# Mutating a minibinder against a Rickettsia Rieske domain

Our target was the Rieske domain of the ubiquinol-cytochrome c reductase iron-sulfur subunit from Rickettsia prowazekii: ARAVKMSELIDPERDEVRVKAGHDNWLVTIGICTHLGCVPLSHKGEYNGWFCPCHGSQYDSSGRVRKGPAPLNLAVPPYIFISDKKIR

We began with this 66-residue minibinder: EELTFILEDDDDNTLRVTAEVDGKVIATADSKDSSSEKGSDYKIVDKDHNSVQVFVDGKYRILLLR

Computed backbone of the complex, before any changes:
Amino acid sequence: ARAVKMSELIDPERDEVRVKAGHDNWLVTIGICTHLGCVPLSHKGEYNGWFCPCHGSQYDSSGRVRKGPAPLNLAVPPYIFISDKKIR
Amino acid sequence: EELTFILEDDDDNTLRVTAEVDGKVIATADSKDSSSEKGSDYKIVDKDHNSVQVFVDGKYRILLLR
């Protein structure tokens, strides 16, 4: 689910730039759909990621929009790993 | 204020996230306990075994173990 052609993405971003190197088993995003600001539902939709219930936008496991009216990927907030199991 | 998330992935597939401000626990959620809440400014919504949603500063943040 992480590998996808850039030409197939509505908002092209590589997964590698959305996660932290050495901690790519974690993804942190802002849970606000980029269409009109509804809260996406986790582990729903066709792309094993998020599904926005308001207008049916769908996001993949990297939070990248794959279907629906949302124009942009879920935002990745500023954060760092301060240890293997702590972020801020 | 410094907000820290402590991430735990137990051998029994439990994903647990603890939120702290200045070393004081303000919220805890895990993938087996849905809709855990502590305090008015932080609301943790857990929807599945692989993710935890945390409400911080009026925005949900999604922490996903994949």

The site lay along two target strands. The binder's first strand paired with target Lys85 and Ile87, beside the positively charged Lys86 and Arg88. Its sixth strand ran along target Leu27 to Gly31, flanked by Trp26 and Trp50. Every structure and effect described here came from computation, not measurement.

## Glu2→Gln + Leu15→Phe

Relative to the parent sequence, meaning the best design so far, this pair weakened the predicted interaction. Binder Glu2 had formed a salt bridge with target Arg88, and binder Leu15 had rested against target Trp26. The variant could not be placed reliably, leaving the cause unclear.

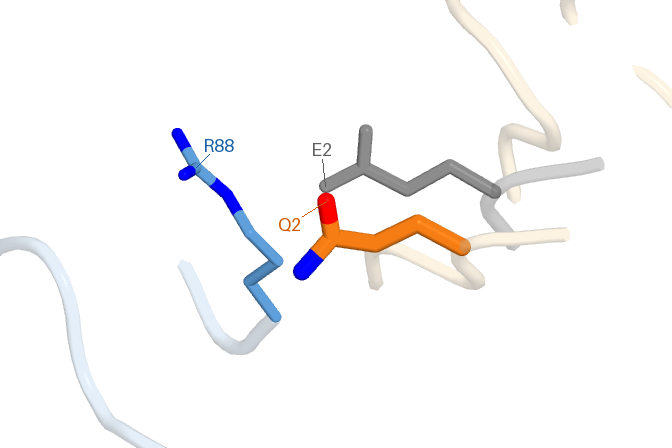
Glu2→Gln near target Arg88, with the old binder overlaid on the new pose, the old side chain gray, the new orange and the target blue. Here and below, any dashes link polar atoms that lie close in one sampled model; the description keeps to bonds found in a majority of the models.

## Thr4→Asp + Ile62→Leu + Leu64→Gln

Under these mutations, modelled binding was better. Binder Thr4 had simply touched target Lys86, whereas Asp4 formed salt bridges with both Lys86 and Arg88, a plausible contribution. Binder Leu62 kept its predecessor's contacts, while Gln64 retained its backbone bond to target Leu27 but stopped packing against it. All three entered the parent sequence.

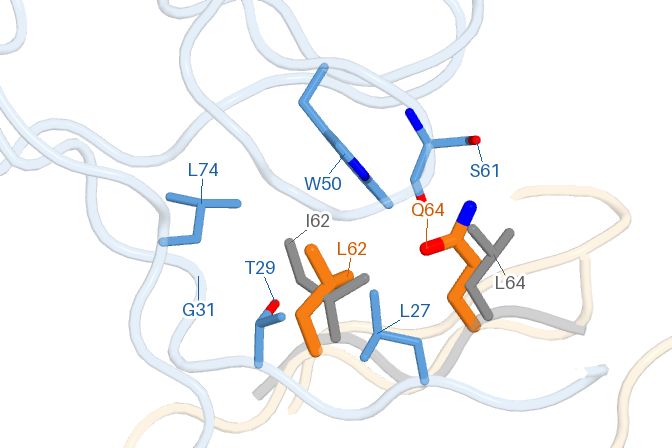
Leu64→Gln and Ile62→Leu beside target Leu27, Thr29, Gly31 and Trp50.

## Asp4→Phe + Ile6→Gln

This pair probably made no difference to predicted binding. Binder Phe4 gave up the salt bridges but reached target Ile82, and binder Gln6 traded packing against target Lys86 for a hydrogen bond to the Lys85 backbone. Gains may have offset losses, and neither mutation was kept.

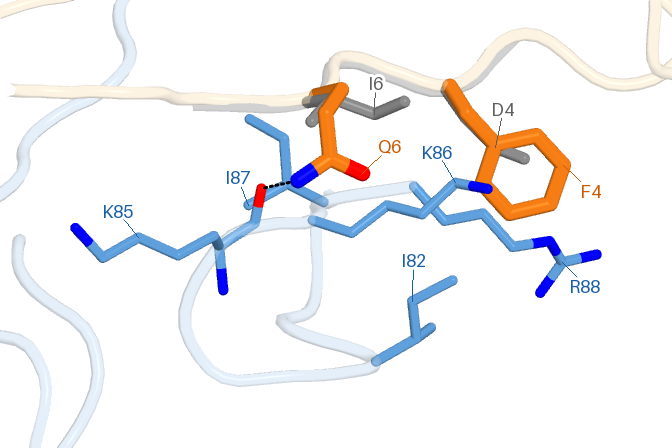
Asp4→Phe and Ile6→Gln beside target Ile82, Lys85, Lys86 and Arg88.

## Asp4→Thr + Gln64→Leu

In this binder, these two reversions sharply reduced predicted binding. Binder Asp4 had engaged target Lys86 and Arg88, and binder Gln64 had lain against target Trp50. No dependable arrangement emerged for the variant, so contacts could not show which reversion mattered.

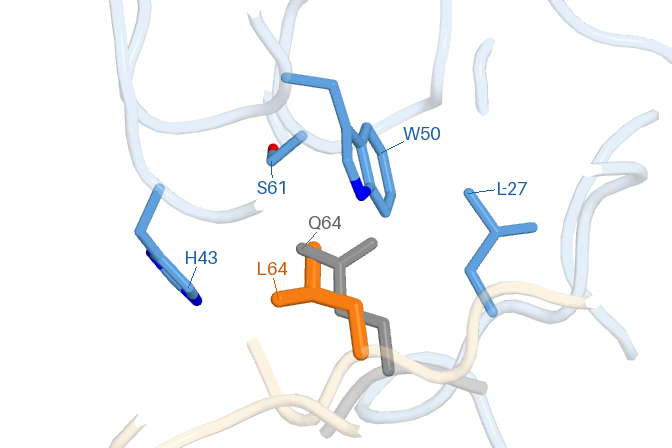
Gln64→Leu with target Leu27, His43, Trp50 and Ser61.

## Arg61→Tyr + Leu63→Ile

This variant's computed binding was stronger than that of the parent sequence. Binder Tyr61 met target Ile30 and Pro77 as arginine had, but an aromatic ring may suit that nonpolar patch better. Binder Ile63 kept target Val28 and added Trp26. Both mutations were carried forward.

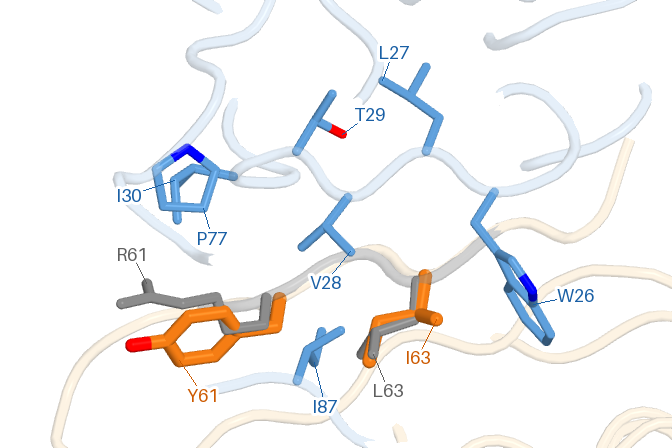
Arg61→Tyr and Leu63→Ile among target Trp26, Val28, Ile30 and Pro77.

## Asp4→Thr + Tyr60→Asn + Gln64→Leu

Compared with the new parent sequence, this trio made the modelled interaction weaker. Binder Thr4 lacked the salt bridges, and Asn60 lost the tyrosine's contacts with target Ile32 and Val39. Binder Leu64 regained packing against target Leu27, apparently too little to compensate.

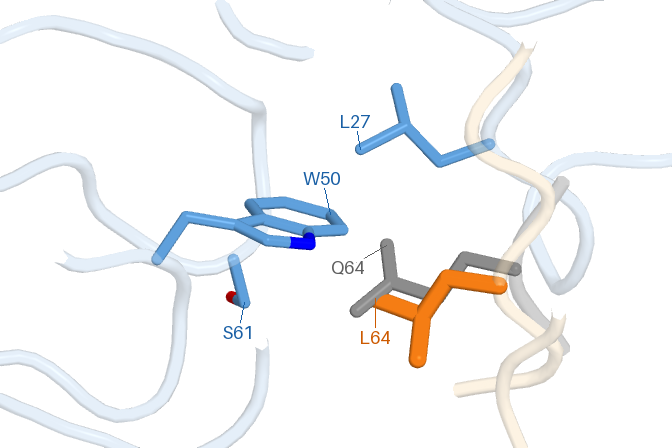
Gln64→Leu beside target Leu27, Trp50 and Ser61.

## Ile6→Thr + Lys43→Arg

With this pair, predicted binding was essentially unaffected. Binder Ile6 had leaned on target Lys86, which the smaller threonine only grazed. Binder position 43 made no lasting target contact with either side chain. The parent sequence stayed.

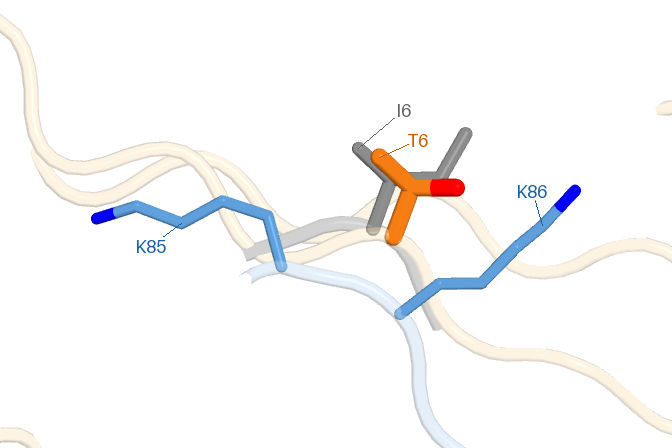
Ile6→Thr next to target Lys85 and Lys86.

## Glu2→Asp + Leu65→Ser + Arg66→Ser

These mutations were expected to make little difference to binding. Binder Asp2 lost the salt bridge to target Arg88, and binder Ser65 lost target Asn25. Binder Ser66 gave up a salt bridge with target Asp15 but also avoided the like charge of target Arg2, perhaps a compensation. None was kept.

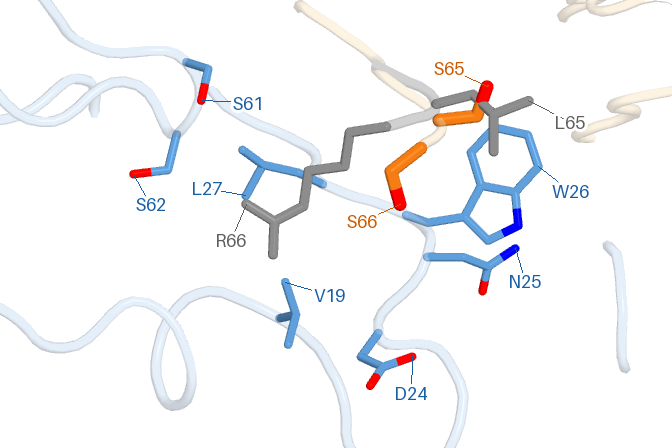
Arg66→Ser and Leu65→Ser near target Asp24, Asn25 and Trp26.

## Asp4→Glu + Tyr61→Ile + Leu62→Ile

In this binder, the trio reduced computed binding. Binder Glu4 preserved the salt bridges and Ile62 the existing contacts. Binder Ile61, however, only brushed target Ile30 and no longer reached Pro77, making the missing ring the likeliest cause.

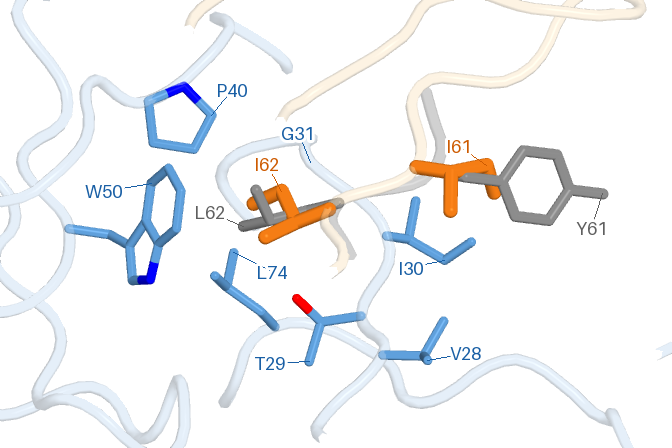
Leu62→Ile and Tyr61→Ile with target Thr29, Ile30, Gly31 and Trp50.

## Leu3→Tyr + Leu7→Trp

This variant was predicted to bind more weakly than the parent sequence. Binder position 3 stayed peripheral, while Trp7 kept target Trp26 and Phe81 and added Ile87. Nearby, binder Glu2 and Glu20 lost their salt bridges to target Arg88 and Lys86, so the added bulk may have disturbed this edge.

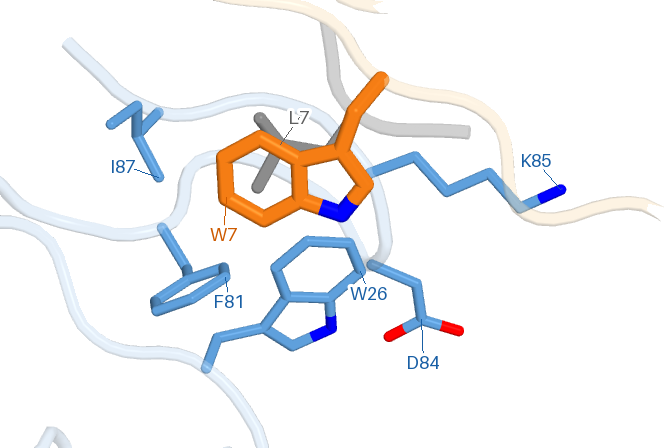
Leu7→Trp among target Trp26, Phe81, Lys85 and Ile87.

## Ile63→Leu + Gln64→Leu

Relative to the parent sequence, these reversions left the modelled interaction neither stronger nor weaker. Binder Leu63 lost target Trp26, while binder Leu64 gained packing against target Leu27 and Ser61. Neither was kept, but leucine at 64 seemed tolerable in this setting.

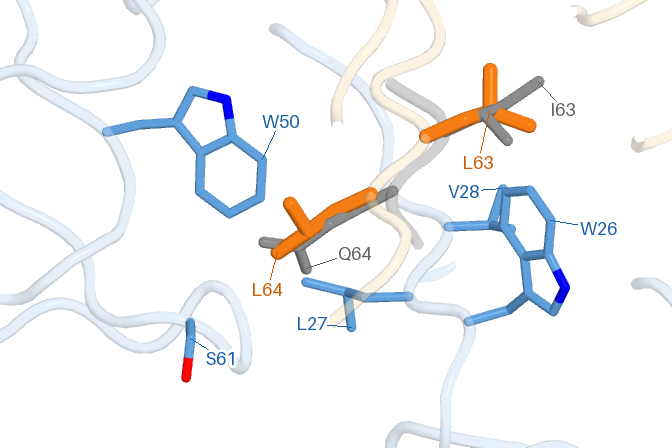
Gln64→Leu and Ile63→Leu beside target Trp26, Leu27, Val28 and Trp50.

## Glu2→Asp + Asp4→Trp

Under this pair, predicted binding was worse. Binder Trp4 lay against target Ile82 and Lys86, but the salt bridges from binder positions 2, 4 and 20 disappeared. Leaving target Arg88 almost unattended may have been costly.

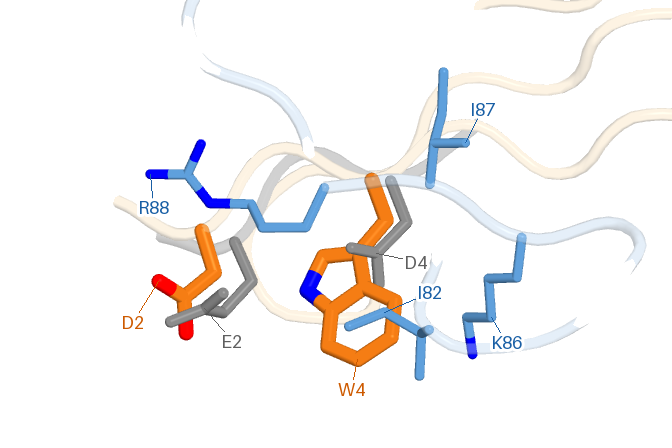
Asp4→Trp and Glu2→Asp near target Ile82, Lys86 and Arg88.

## Asp4→Phe + Gln64→Met

These mutations probably impaired binding, according to the prediction. Binder Phe4 again exchanged salt bridges for target Ile82, while binder Met64 matched glutamine's contacts. Phe4 had been tolerated alongside Gln6 in an earlier parent sequence, so its effect may depend on context.

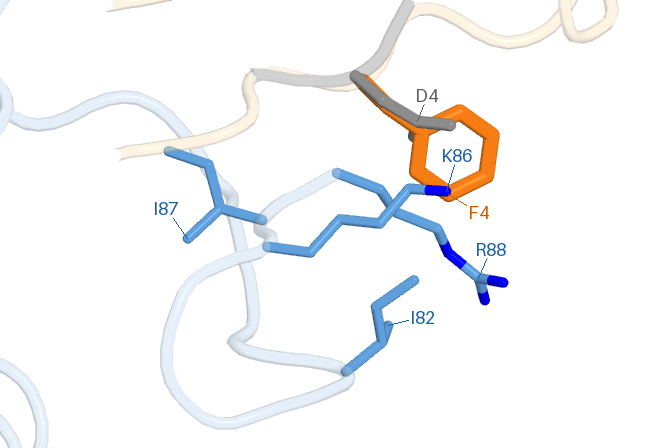
Asp4→Phe beside target Ile82, Lys86 and Arg88.

## Val17→Ile + Ser40→Glu

In this binder, the pair boosted predicted binding. Neither original residue had consistently touched the target. Binder Ile17 now just reached target Trp26, binder Glu40 stayed clear, and binder His49 settled against target His43. These small shifts did not clearly explain the gain. Both mutations joined the parent sequence.

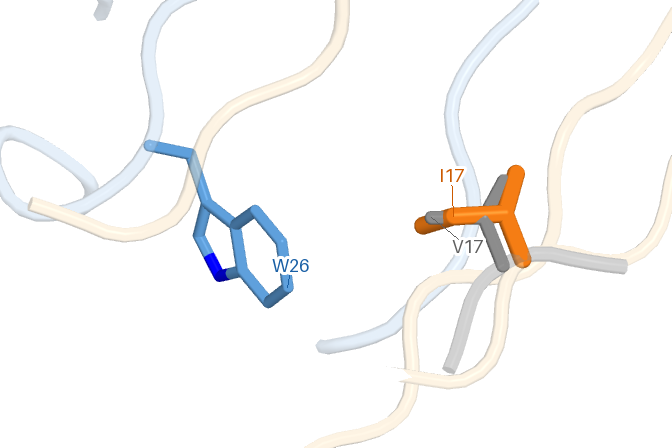
Val17→Ile near target Trp26.

## Ile6→Thr + Thr28→Ile + Ile44→Phe

This variant's modelled binding was weaker than that of the updated parent sequence. Binder Thr6 again only skimmed target Lys86, and binder positions 28 and 44 had no stable target contact before or after. Since Thr6 had been tolerated earlier, the effect may have been indirect, perhaps involving binder Glu20's lost salt bridge to target Lys86.

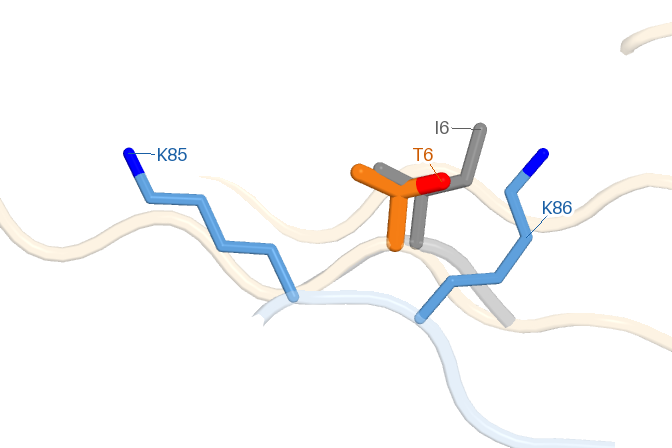
Ile6→Thr beside target Lys85 and Lys86.

## Tyr60→Asp + Gln64→Leu + Leu65→Gln

Against the parent sequence, this trio made the predicted interaction far weaker. Binder positions 60, 64 and 65 lost their packing against target Ile32, Trp50 and Asn25, respectively. The backbone bonds at 60 and 64 survived, suggesting that strand pairing alone was not enough.

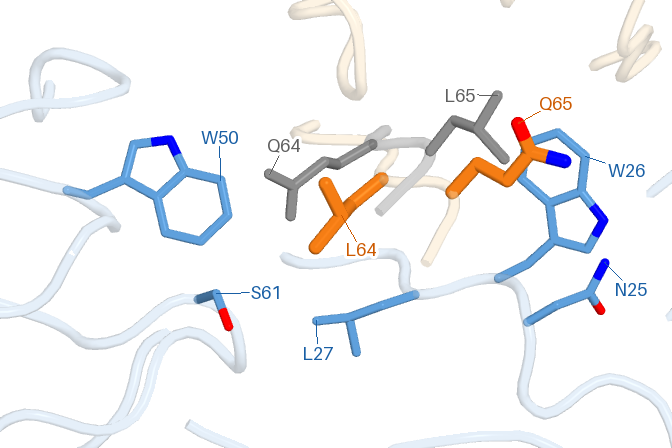
Gln64→Leu and Leu65→Gln with target Asn25, Trp26, Leu27 and Trp50.

## The resulting design and the target's preferences

The best design was the Val17→Ile + Ser40→Glu variant, which also carried Asp4, Tyr61, Leu62, Ile63 and Gln64: EELDFILEDDDDNTLRITAEVDGKVIATADSKDSSSEKGEDYKIVDKDHNSVQVFVDGKYYLIQLR

Its predicted binding was far better than the starting design's, with moderate confidence in the modelled interface.

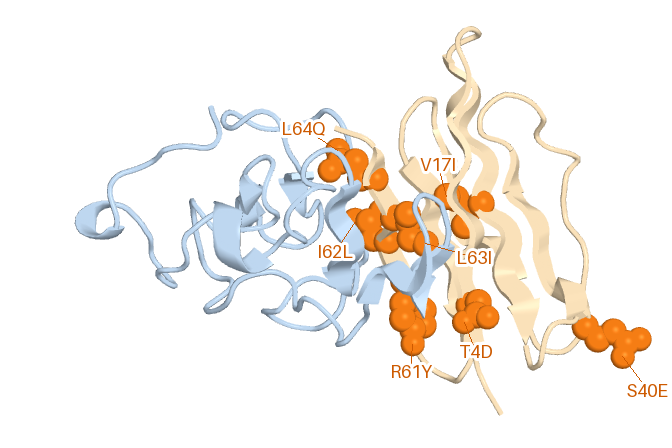
The whole final complex, with the target pale blue, the binder pale orange and side chains that differ from the start as orange spheres.

The predictions favored a binder that paired with both target strands: binder positions 5 and 7 with target Ile87 and Lys85, and binder positions 60, 62, 64 and 66 with target Gly31, Thr29, Leu27 and Asn25.

On that frame, they favored acidic residues at binder positions 2, 4 and 20, facing target Lys86 and Arg88. Tyrosines at binder 60 and 61 covered target Ile32, Ile30 and Pro77, while aliphatic side chains at binder 7, 62 and 63 met target Trp26, Val28 and Trp50. Glutamine was the safest choice at binder 64, whereas 65 and 66 tolerated serine.

Because mutations always came in groups, these preferences remained inferences. The predictions argued against replacing either tyrosine with a smaller residue, enlarging binder positions 3 and 7 together, or removing the first strand's salt bridges without enough compensating contact.